# Sequence edits in a nanobody designed against a bacterial nucleic acid-binding protein

The target is a bacterial nucleic acid-binding protein with the sequence: MRIIVSDSSCLIDLHKARLHLDVLTLPFTFVVPQPLYDRELLSIPPREREMMVARGMQVQRLTGEETQRAQDYANRFLPLAVYDCFALVLAEVNDNSMLLTGDGNLRKVAEGHDVETHGVLWAVDQMEAHTEISVRVLLDALQLYEKDPMVWLPAAELRRRIKALERRLYD

Starting nanobody, numbered sequentially along the chain: EVKLVESGGGLVQPGGSLRLSCAASGSISSLYFMGWYRQTPGKQRDLVADILSNGITFYGDSVKGRFTISRDNTKNTVYLQMNSLKPEDTAVYYCYGIDIVSNEYWGQGTQVTVSS

Co-folded model of the target and the binder:
């Protein structure tokens, strides 16, 4: 089963749209680095984080070598913080993996390391195609993202998806 | 405002069945998650089963295959069908829900006792 290593930003955005449990029904193994789980997911209530783990999200610790690699990346690739680089390192060391992130700087570095990278809109596309989640639920999520100034998504890409889902729901 | 009320508990012999109900008042469309936890004296609450607004279910390991959670949208009610009951299932069963802004709601609990 293919592995998705997620950074904090994508999980937080999924939680805002109430898709954080639904996304775990996709035929992927979701992985989050232990430091991000412990320190950067505080906006997700502890019980909801426990529900995500109970539904198959893996919390993966980094070895000392992997931690040092993340630090080396953070030193080399400003403005990335070491927490950003934990997800990239885990994507590198897990076979058959990809990186889920909304951070454009992390995406650029990951692409330079031959790590396949996707954002939250890709995750919504996957849920539309591969789950029984209703069009209404996905449309409501995208409309919430469009109205939330704290969610940084490309407006044209978001709007295109909203229009497509509206057509499916009302046609 | 959402309010959760449980019913259907009671005394049953080992191997028997019970059906718990949880009625949600207020706007049920604001709950994306409903479920059941249980608690024995002196222990923490354990997850029994849950159901998402889209109908996807999840079960704790100790009840998988014996319990079934379901939802009746016309009655704003979630059910727990408990079959093949064991003395270890004896507990207070709490209905539990989470709304779209992550507020938690707990019912008052209903006692289930499995004893000969």
């Amino acid at each position: 089963m293919r592995i998705i290593v997620s950074d904090s930003s994508c999980l937080i955005d999924l939680h805002k749209a109430r898709l954080h449990l639904d996304v775990l029904t996709l035929p992927f193994t979701f992985v989050v680095p232990q430091p991000l789980y412990d320190r950067e997911l505080l906006s997700i209530p502890p019980r909801e984080r426990e529900m995500m783990v109970a539904r198959g999200m893996q919390v993966q610790r980094l070895t000392g070598e992997e931690t040092q690699r993340a630090q080396d990346y953070a030193n080399r690739f400003l403005p990335l913080a070491v927490y950003d680089c934990f997800a990239l390192v885990l994507a590198e060391v897990n076979d058959n993996s990809m990186l889920l992130t909304g951070d454009g700087n992390l995406r650029k570095v990951a692409e330079g390391h031959d790590v396949e990278t996707h954002g939250v809109l890709w995750a919504v596309d996957q849920m539309e195609a591969h789950t029984e989640i209703s069009v209404r639920v996905l449309l409501d999520a995208l409309q919430l993202y469009e109205k939330d100034p704290m969610v940084w998504l490309p407006a044209a890409e978001l709007r295109r998806r909203i229009k497509a889902l509206e057509r499916r729901l009302y046609d | 405002e959402v309010k959760l009320v449980e019913s259907g508990g009671g005394l049953v012999q080992p191997g028997g069945s019970l059906r718990l109900s949880c009625a949600a008042s207020g706007s049920i469309s604001s709950l994306y998650f409903m479920g059941w936890y249980r608690q024995t004296p002196g222990k923490q609450r354990d997850l029994v089963a849950d159901i998402l607004s889209n109908g996807i279910t999840f079960y704790g390991d100790s009840v998988k295959g014996r319990f079934t959670i379901s939802r009746d949208n016309t009655k704003n009610t979630v059910y727990l069908q408990m079959n093949s009951l064991k003395p270890e299932d004896t507990a207070v069963y709490y209905c539990y829900g989470i709304d779209i802004v992550s507020n938690e709601y707990w019912g008052q609990g209903t006692q289930v006792t499995v004893s000969s």

All structures and binding outcomes here are computed predictions, and none has been confirmed by experiment.

## 1. E104->L

The edit E104->L in CDR3 of the binder is predicted to weaken binding. It exchanges a carboxylate for a hydrophobic side chain. Neither the starting nanobody nor the variant can be placed reliably on the target, so contacts cannot explain the result. The starting sequence remains the working design.

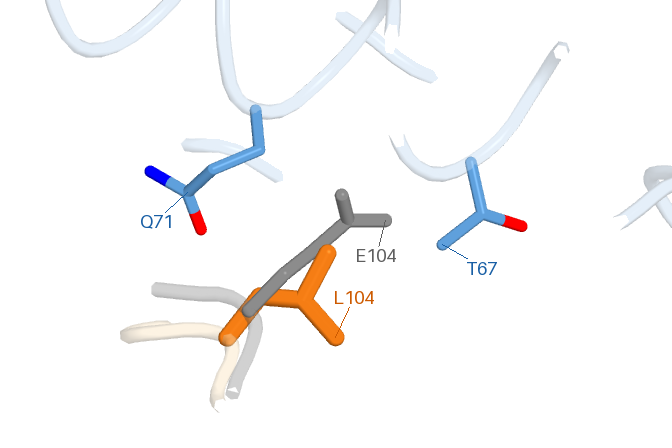
E104->L near target T67 and Q71, with the previous binder overlaid on the new pose (old side chain gray, new side chain orange, target residues blue). Dashes in these pictures mark polar contacts in a single prediction; the discussion ignores those that don't recur across predictions.

## 2. D50->Y and D99->E

Combining D50->Y in CDR2 with D99->E in CDR3 is expected to reduce affinity. One acid becomes a large aromatic residue, and the other grows by a methylene group. The binding mode remains uncertain, the two effects cannot be separated, and neither edit is kept.

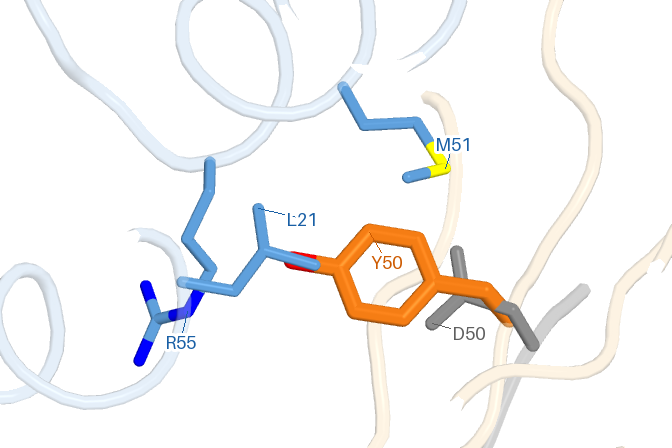
D50->Y with target L21, M51 and R55.

## 3. L52->R

With L52->R in CDR2, predicted binding is weaker. A branched hydrophobic side chain gives way to a longer, positively charged one. Without a dependable model of the complex, it is unclear whether size or charge matters more. Leucine stays.

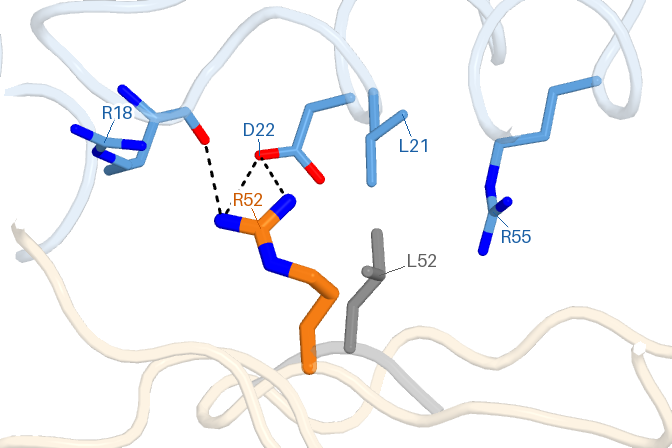
L52->R with target R18, L21, D22 and R55.

## 4. N54->D and S102->R

The pair N54->D in CDR2 and S102->R in CDR3 is predicted to be deleterious. Each puts a charge on a neutral polar position, and arginine also adds considerable bulk. No trustworthy contacts indicate which edit is responsible, and both are dropped.

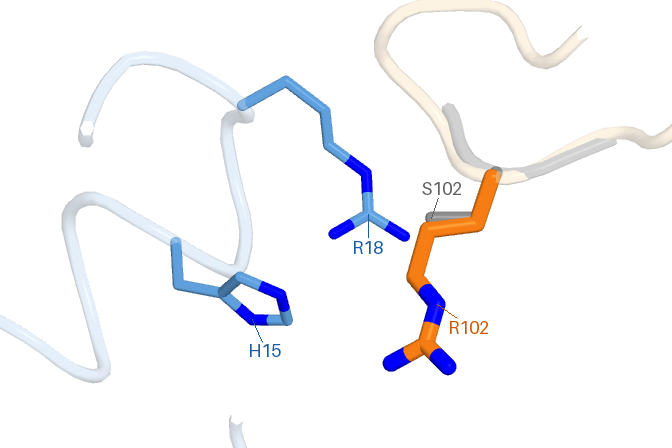
S102->R near target H15 and R18, with the previous binder overlaid on the new pose.

## 5. Y32->F and D50->Q

A variant carrying Y32->F in CDR1 and D50->Q in CDR2 has weaker predicted binding. The first edit removes a hydroxyl but preserves the ring, while the second replaces an acid with a longer, neutral amide. The complex is too uncertain to interpret, and the working design is unchanged.

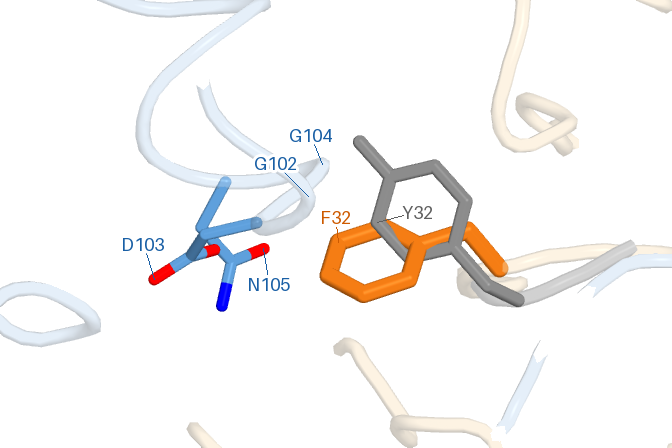
Y32->F near target G102, D103, G104 and N105, with the previous binder overlaid on the new pose.

## 6. S102->G

On its own, S102->G in CDR3 is expected to reduce affinity. Glycine lacks the serine hydroxyl and makes the backbone more flexible. Either change could be costly, but the binder's placement is too doubtful to tell. Serine is retained.

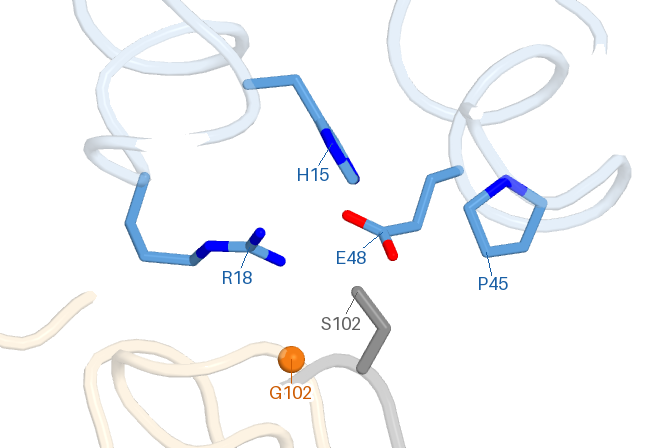
S102->G with target H15, R18, P45 and E48.

## 7. L52->W

The CDR2 edit L52->W is predicted to weaken binding and is discarded. Tryptophan is largely hydrophobic but much bulkier than leucine. Together with the arginine result, this suggests that the position disfavors larger side chains, although no reliable structure supports the inference.

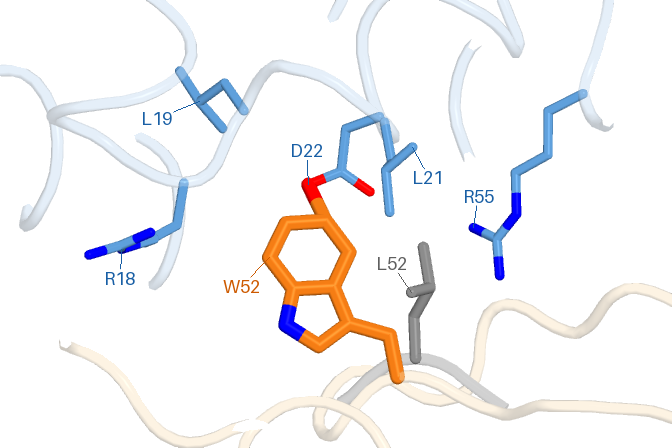
L52->W with target R18, L19, L21, D22 and R55.

## 8. L52->Y and S102->D

When L52->Y in CDR2 accompanies S102->D in CDR3, predicted binding is weaker. Tyrosine enlarges binder position 52, and aspartate adds a negative charge at 102. The result agrees with the single edits at both sites, but the contacts are unresolved. Neither edit is carried forward.

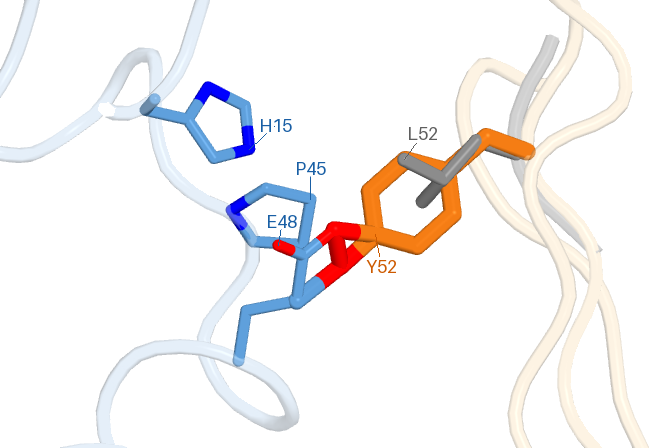
L52->Y near target H15, P45 and E48, with the previous binder overlaid on the new pose.

## 9. Y32->K and D99->E

Together, Y32->K in CDR1 and D99->E in CDR3 are predicted to be deleterious. A flexible cation replaces an aromatic ring, and an acid is lengthened. D99->E now appears in two unfavorable pairs, neither with a settled orientation on the target, so its own effect is unknown. Both edits are set aside.

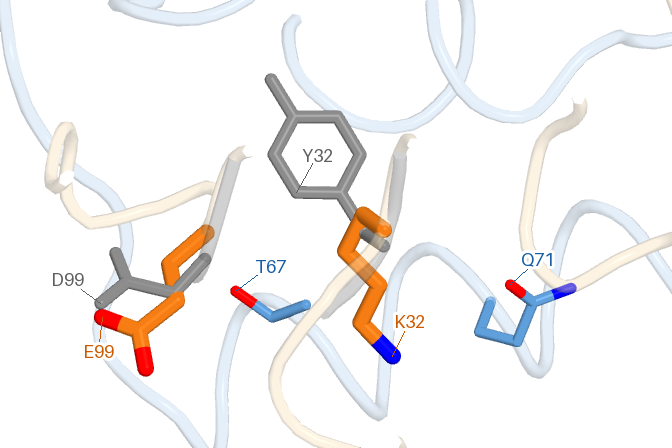
Y32->K and D99->E with target T67 and Q71, the previous binder overlaid on the new pose.

## 10. F33->N and Y96->R

Introducing F33->N in CDR1 and Y96->R at the base of CDR3 is expected to reduce affinity. Two aromatic side chains become polar, which might cost packing within the nanobody or against the target. The model is too uncertain to distinguish these possibilities, and both rings stay.

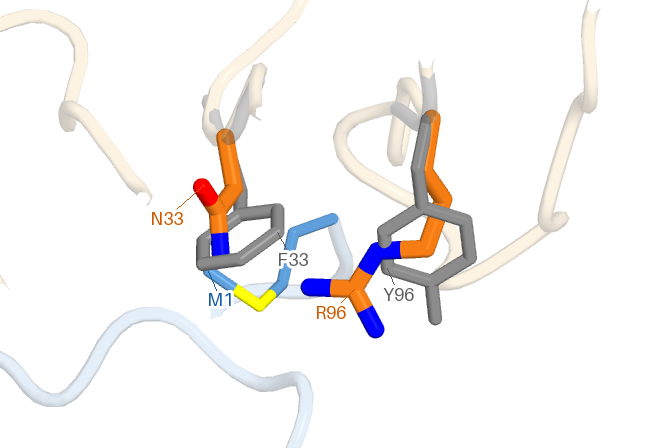
Y96->R and F33->N with target M1, the previous binder overlaid on the new pose.

## 11. I100->P

The CDR3 edit I100->P is predicted to be roughly neutral. Proline restricts the loop and removes a backbone hydrogen-bond donor, but the binder still has no well-defined position on the target. The starting sequence continues as the working design.

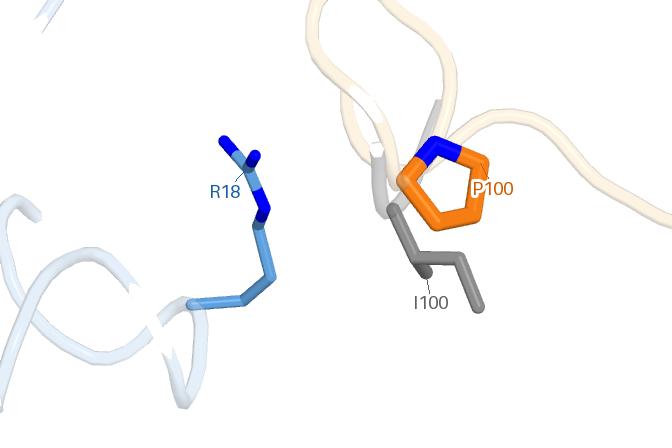
I100->P with target R18.

## 12. N54->G and I56->S

With N54->G and I56->S, both in CDR2, predicted binding is far stronger. The nanobody now adopts a credible pose. The backbone of binder G54 hydrogen-bonds to the backbone of target S134, and binder S56 hydrogen-bonds to D22 on a target helix.

Glycine may let the loop turn tightly and approach the target main chain, while serine offers a hydroxyl to a carboxylate that the isoleucine side chain cannot satisfy. Neither edit is tested alone, so the gain belongs to the pair. Both enter the working design.

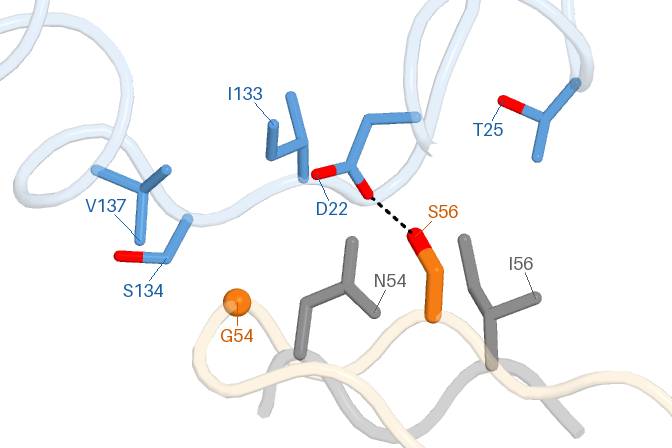
N54->G and I56->S with target D22, T25, I133, S134 and V137.

## 13. Y32->D and F58->Y

The combination of Y32->D in CDR1 and F58->Y in CDR2 is predicted to weaken binding. In the working design, Y32 lies against target R18 and H20 and hydrogen-bonds to target H20 and E48. Aspartate replaces all of this with a salt bridge to R18. Binder Y58 preserves the ring contact with target R55, and also touches target A54 and hydrogen-bonds to its backbone.

Elsewhere, binder F33, L52 and E104 gain packing against target E48, R55 and R47, respectively. However, the hydrogen bonds from binder S56 to target D22 and from the binder I100 backbone to target R18 disappear. The losses apparently outweigh the gains, and neither edit is kept.

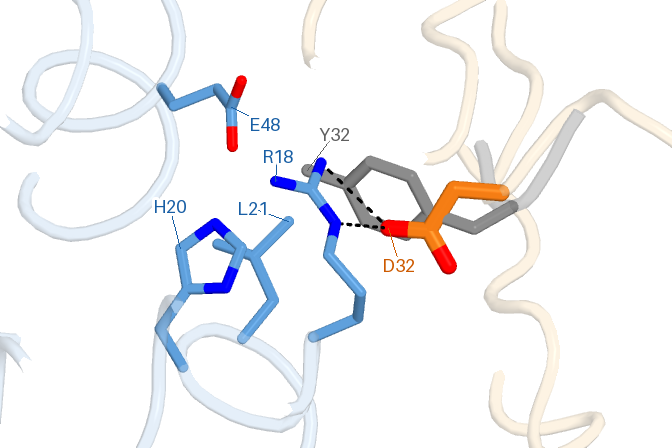
Y32->D with target R18, H20, L21 and E48.

## 14. F58->G and S102->N

Pairing F58->G in CDR2 with S102->N in CDR3 is expected to reduce affinity sharply. Before the edits, binder F58 rests against target R55, and binder S102 hydrogen-bonds to target R18 and E48. Afterward, the nanobody can no longer be placed with confidence. Glycine removes the packing surface, and the larger asparagine may not reproduce the bonding geometry of serine. Either could account for the loss, and both are rejected.

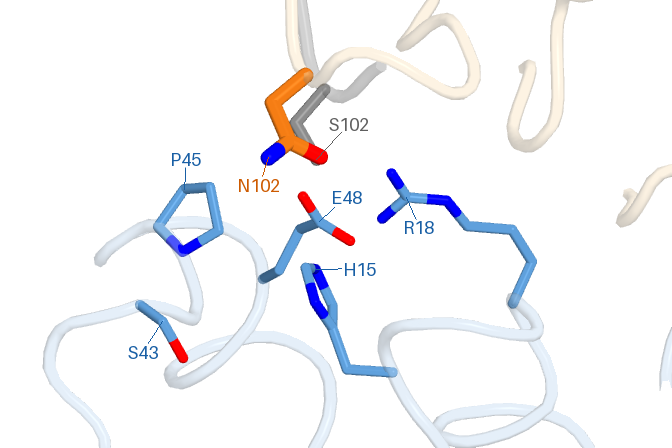
S102->N with target H15, R18, S43, P45 and E48, the variant overlaid on the earlier design's pose.

## 15. Y32->Q

The single CDR1 edit Y32->Q is predicted to be deleterious. Glutamine still packs against target R18, but loses the tyrosine's packing with target H20 and its hydrogen bonds to target H20 and E48. Binder Y96 also leaves target R47, and the binder I100 backbone loses its bond to target R18.

New contacts, from binder F33 to target H20 and from binder Y37 and E104 to target R47, do not appear to compensate. A rigid, broad ring probably suits this surface better than a flexible amide. Tyrosine stays.

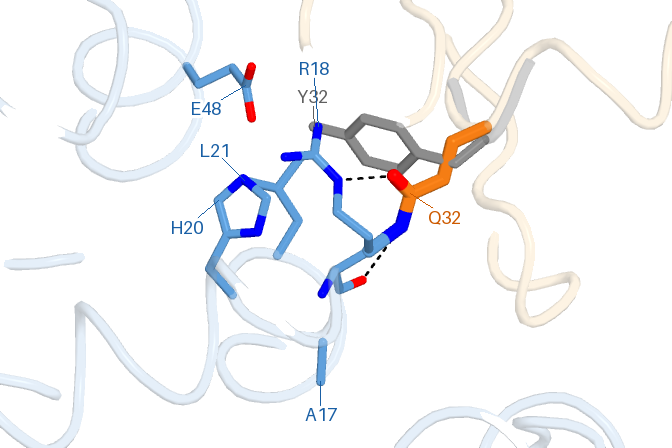
Y32->Q with target A17, R18, H20, L21 and E48.

## 16. L52->T

In CDR2, L52->T is expected to enhance affinity. Leucine packs against target L21 and D22; threonine preserves both contacts and adds a hydrogen bond to D22. Binder S56 also gains packing against that aspartate.

Threonine seems well matched to this mixed patch, with a methyl group for nonpolar contact and a hydroxyl for the acid. Its compact size may also matter, given the weaker predictions for variants with arginine, tryptophan or tyrosine here, although those precede the defined pose. T52 joins the working design.

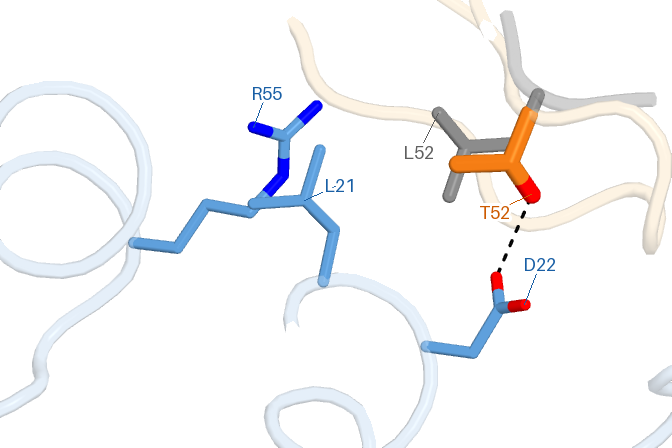
L52->T with target L21, D22 and R55.

## 17. T52->K and I100->Y

For T52->K in CDR2 with I100->Y in CDR3, predicted binding is far weaker. In the working design, T52 contacts target L21 and D22, and the I100 backbone hydrogen-bonds to target R18. The variant has no reliable binding mode to compare with this. Although lysine could in principle pair with D22, it may be too long for the site, consistent with the other large replacements. The tyrosine may also contribute, and both edits are dropped.

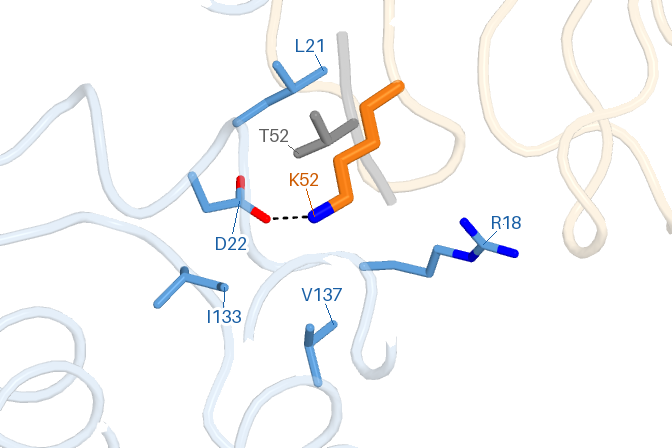
T52->K with target R18, L21, D22, I133 and V137.

## 18. F33->E and I100->R

The edits F33->E in CDR1 and I100->R in CDR3 are predicted to strengthen binding greatly. Binder F33 packs against target L21 and M51. Glutamate retains the M51 contact and forms a salt bridge with target R18, although it also lies near the like charge of target E48. Binder R100 makes the same backbone hydrogen bond to R18 as isoleucine.

Binder S56 gains hydrogen bonds to target R55, including through its backbone, and binder S102 gains a bond to target H15. Meanwhile, binder Y32 loses its contacts with target H20 and E48. The salt bridge and added hydrogen bonds plausibly outweigh these costs, but the two edits cannot be credited separately. Both are carried forward.

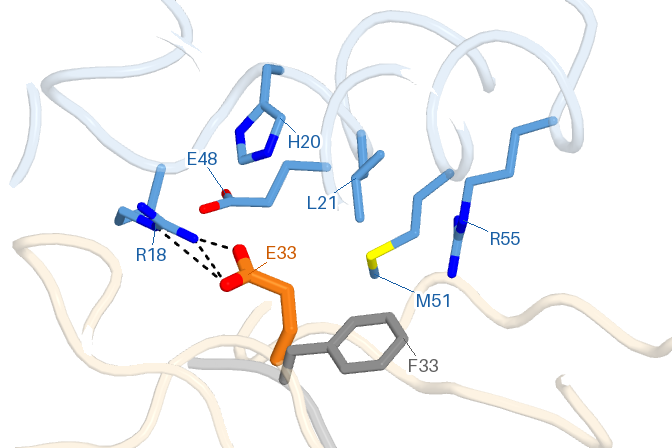
F33->E with target R18, H20, L21, E48, M51 and R55.

## Final design and target preferences

Variant 18 is the best design overall, with far stronger predicted binding than the start and a confidently modelled interface. It carries F33->E, L52->T, N54->G, I56->S and I100->R.

Final sequence: EVKLVESGGGLVQPGGSLRLSCAASGSISSLYEMGWYRQTPGKQRDLVADITSGGSTFYGDSVKGRFTISRDNTKNTVYLQMNSLKPEDTAVYYCYGIDRVSNEYWGQGTQVTVSS

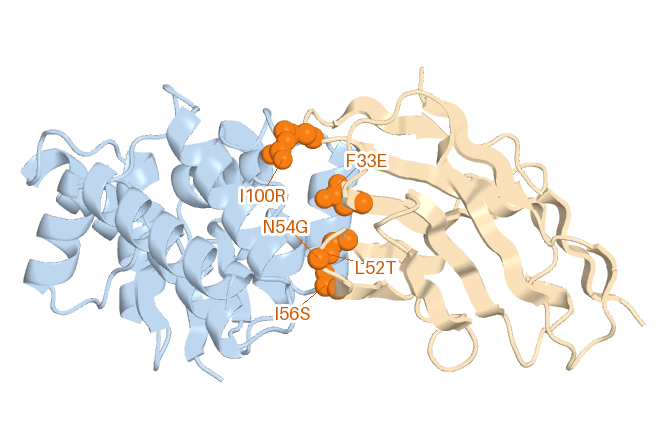
The final complex, with the target in pale blue, the binder in pale orange and side chains that differ from the start as orange spheres.

The predictions favor small CDR2 residues: hydroxyl-bearing T52 and S56 facing target D22, with glycine at binder position 54. Around target R18, they favor a ring at binder position 32, glutamate at 33 combined with arginine at 100, and serine at 102, which also hydrogen-bonds to target H15 and E48.

Two other target arginines each meet an acid and an aromatic ring. Target R55 forms a salt bridge with binder D50 and packs against binder F58. Target R47 pairs with binder E104, lies against framework W106 and hydrogen-bonds to framework Y37. Binder I98 adds packing against target E48 and M51, though it, Y37 and W106 are untested by edits.

The predictions disfavor long or bulky side chains at binder position 52, loss of the Y32 ring, and replacement of S102 or E104. On the less direct evidence of paired edits, they also argue against removing the binder's D50 charge or F58 ring.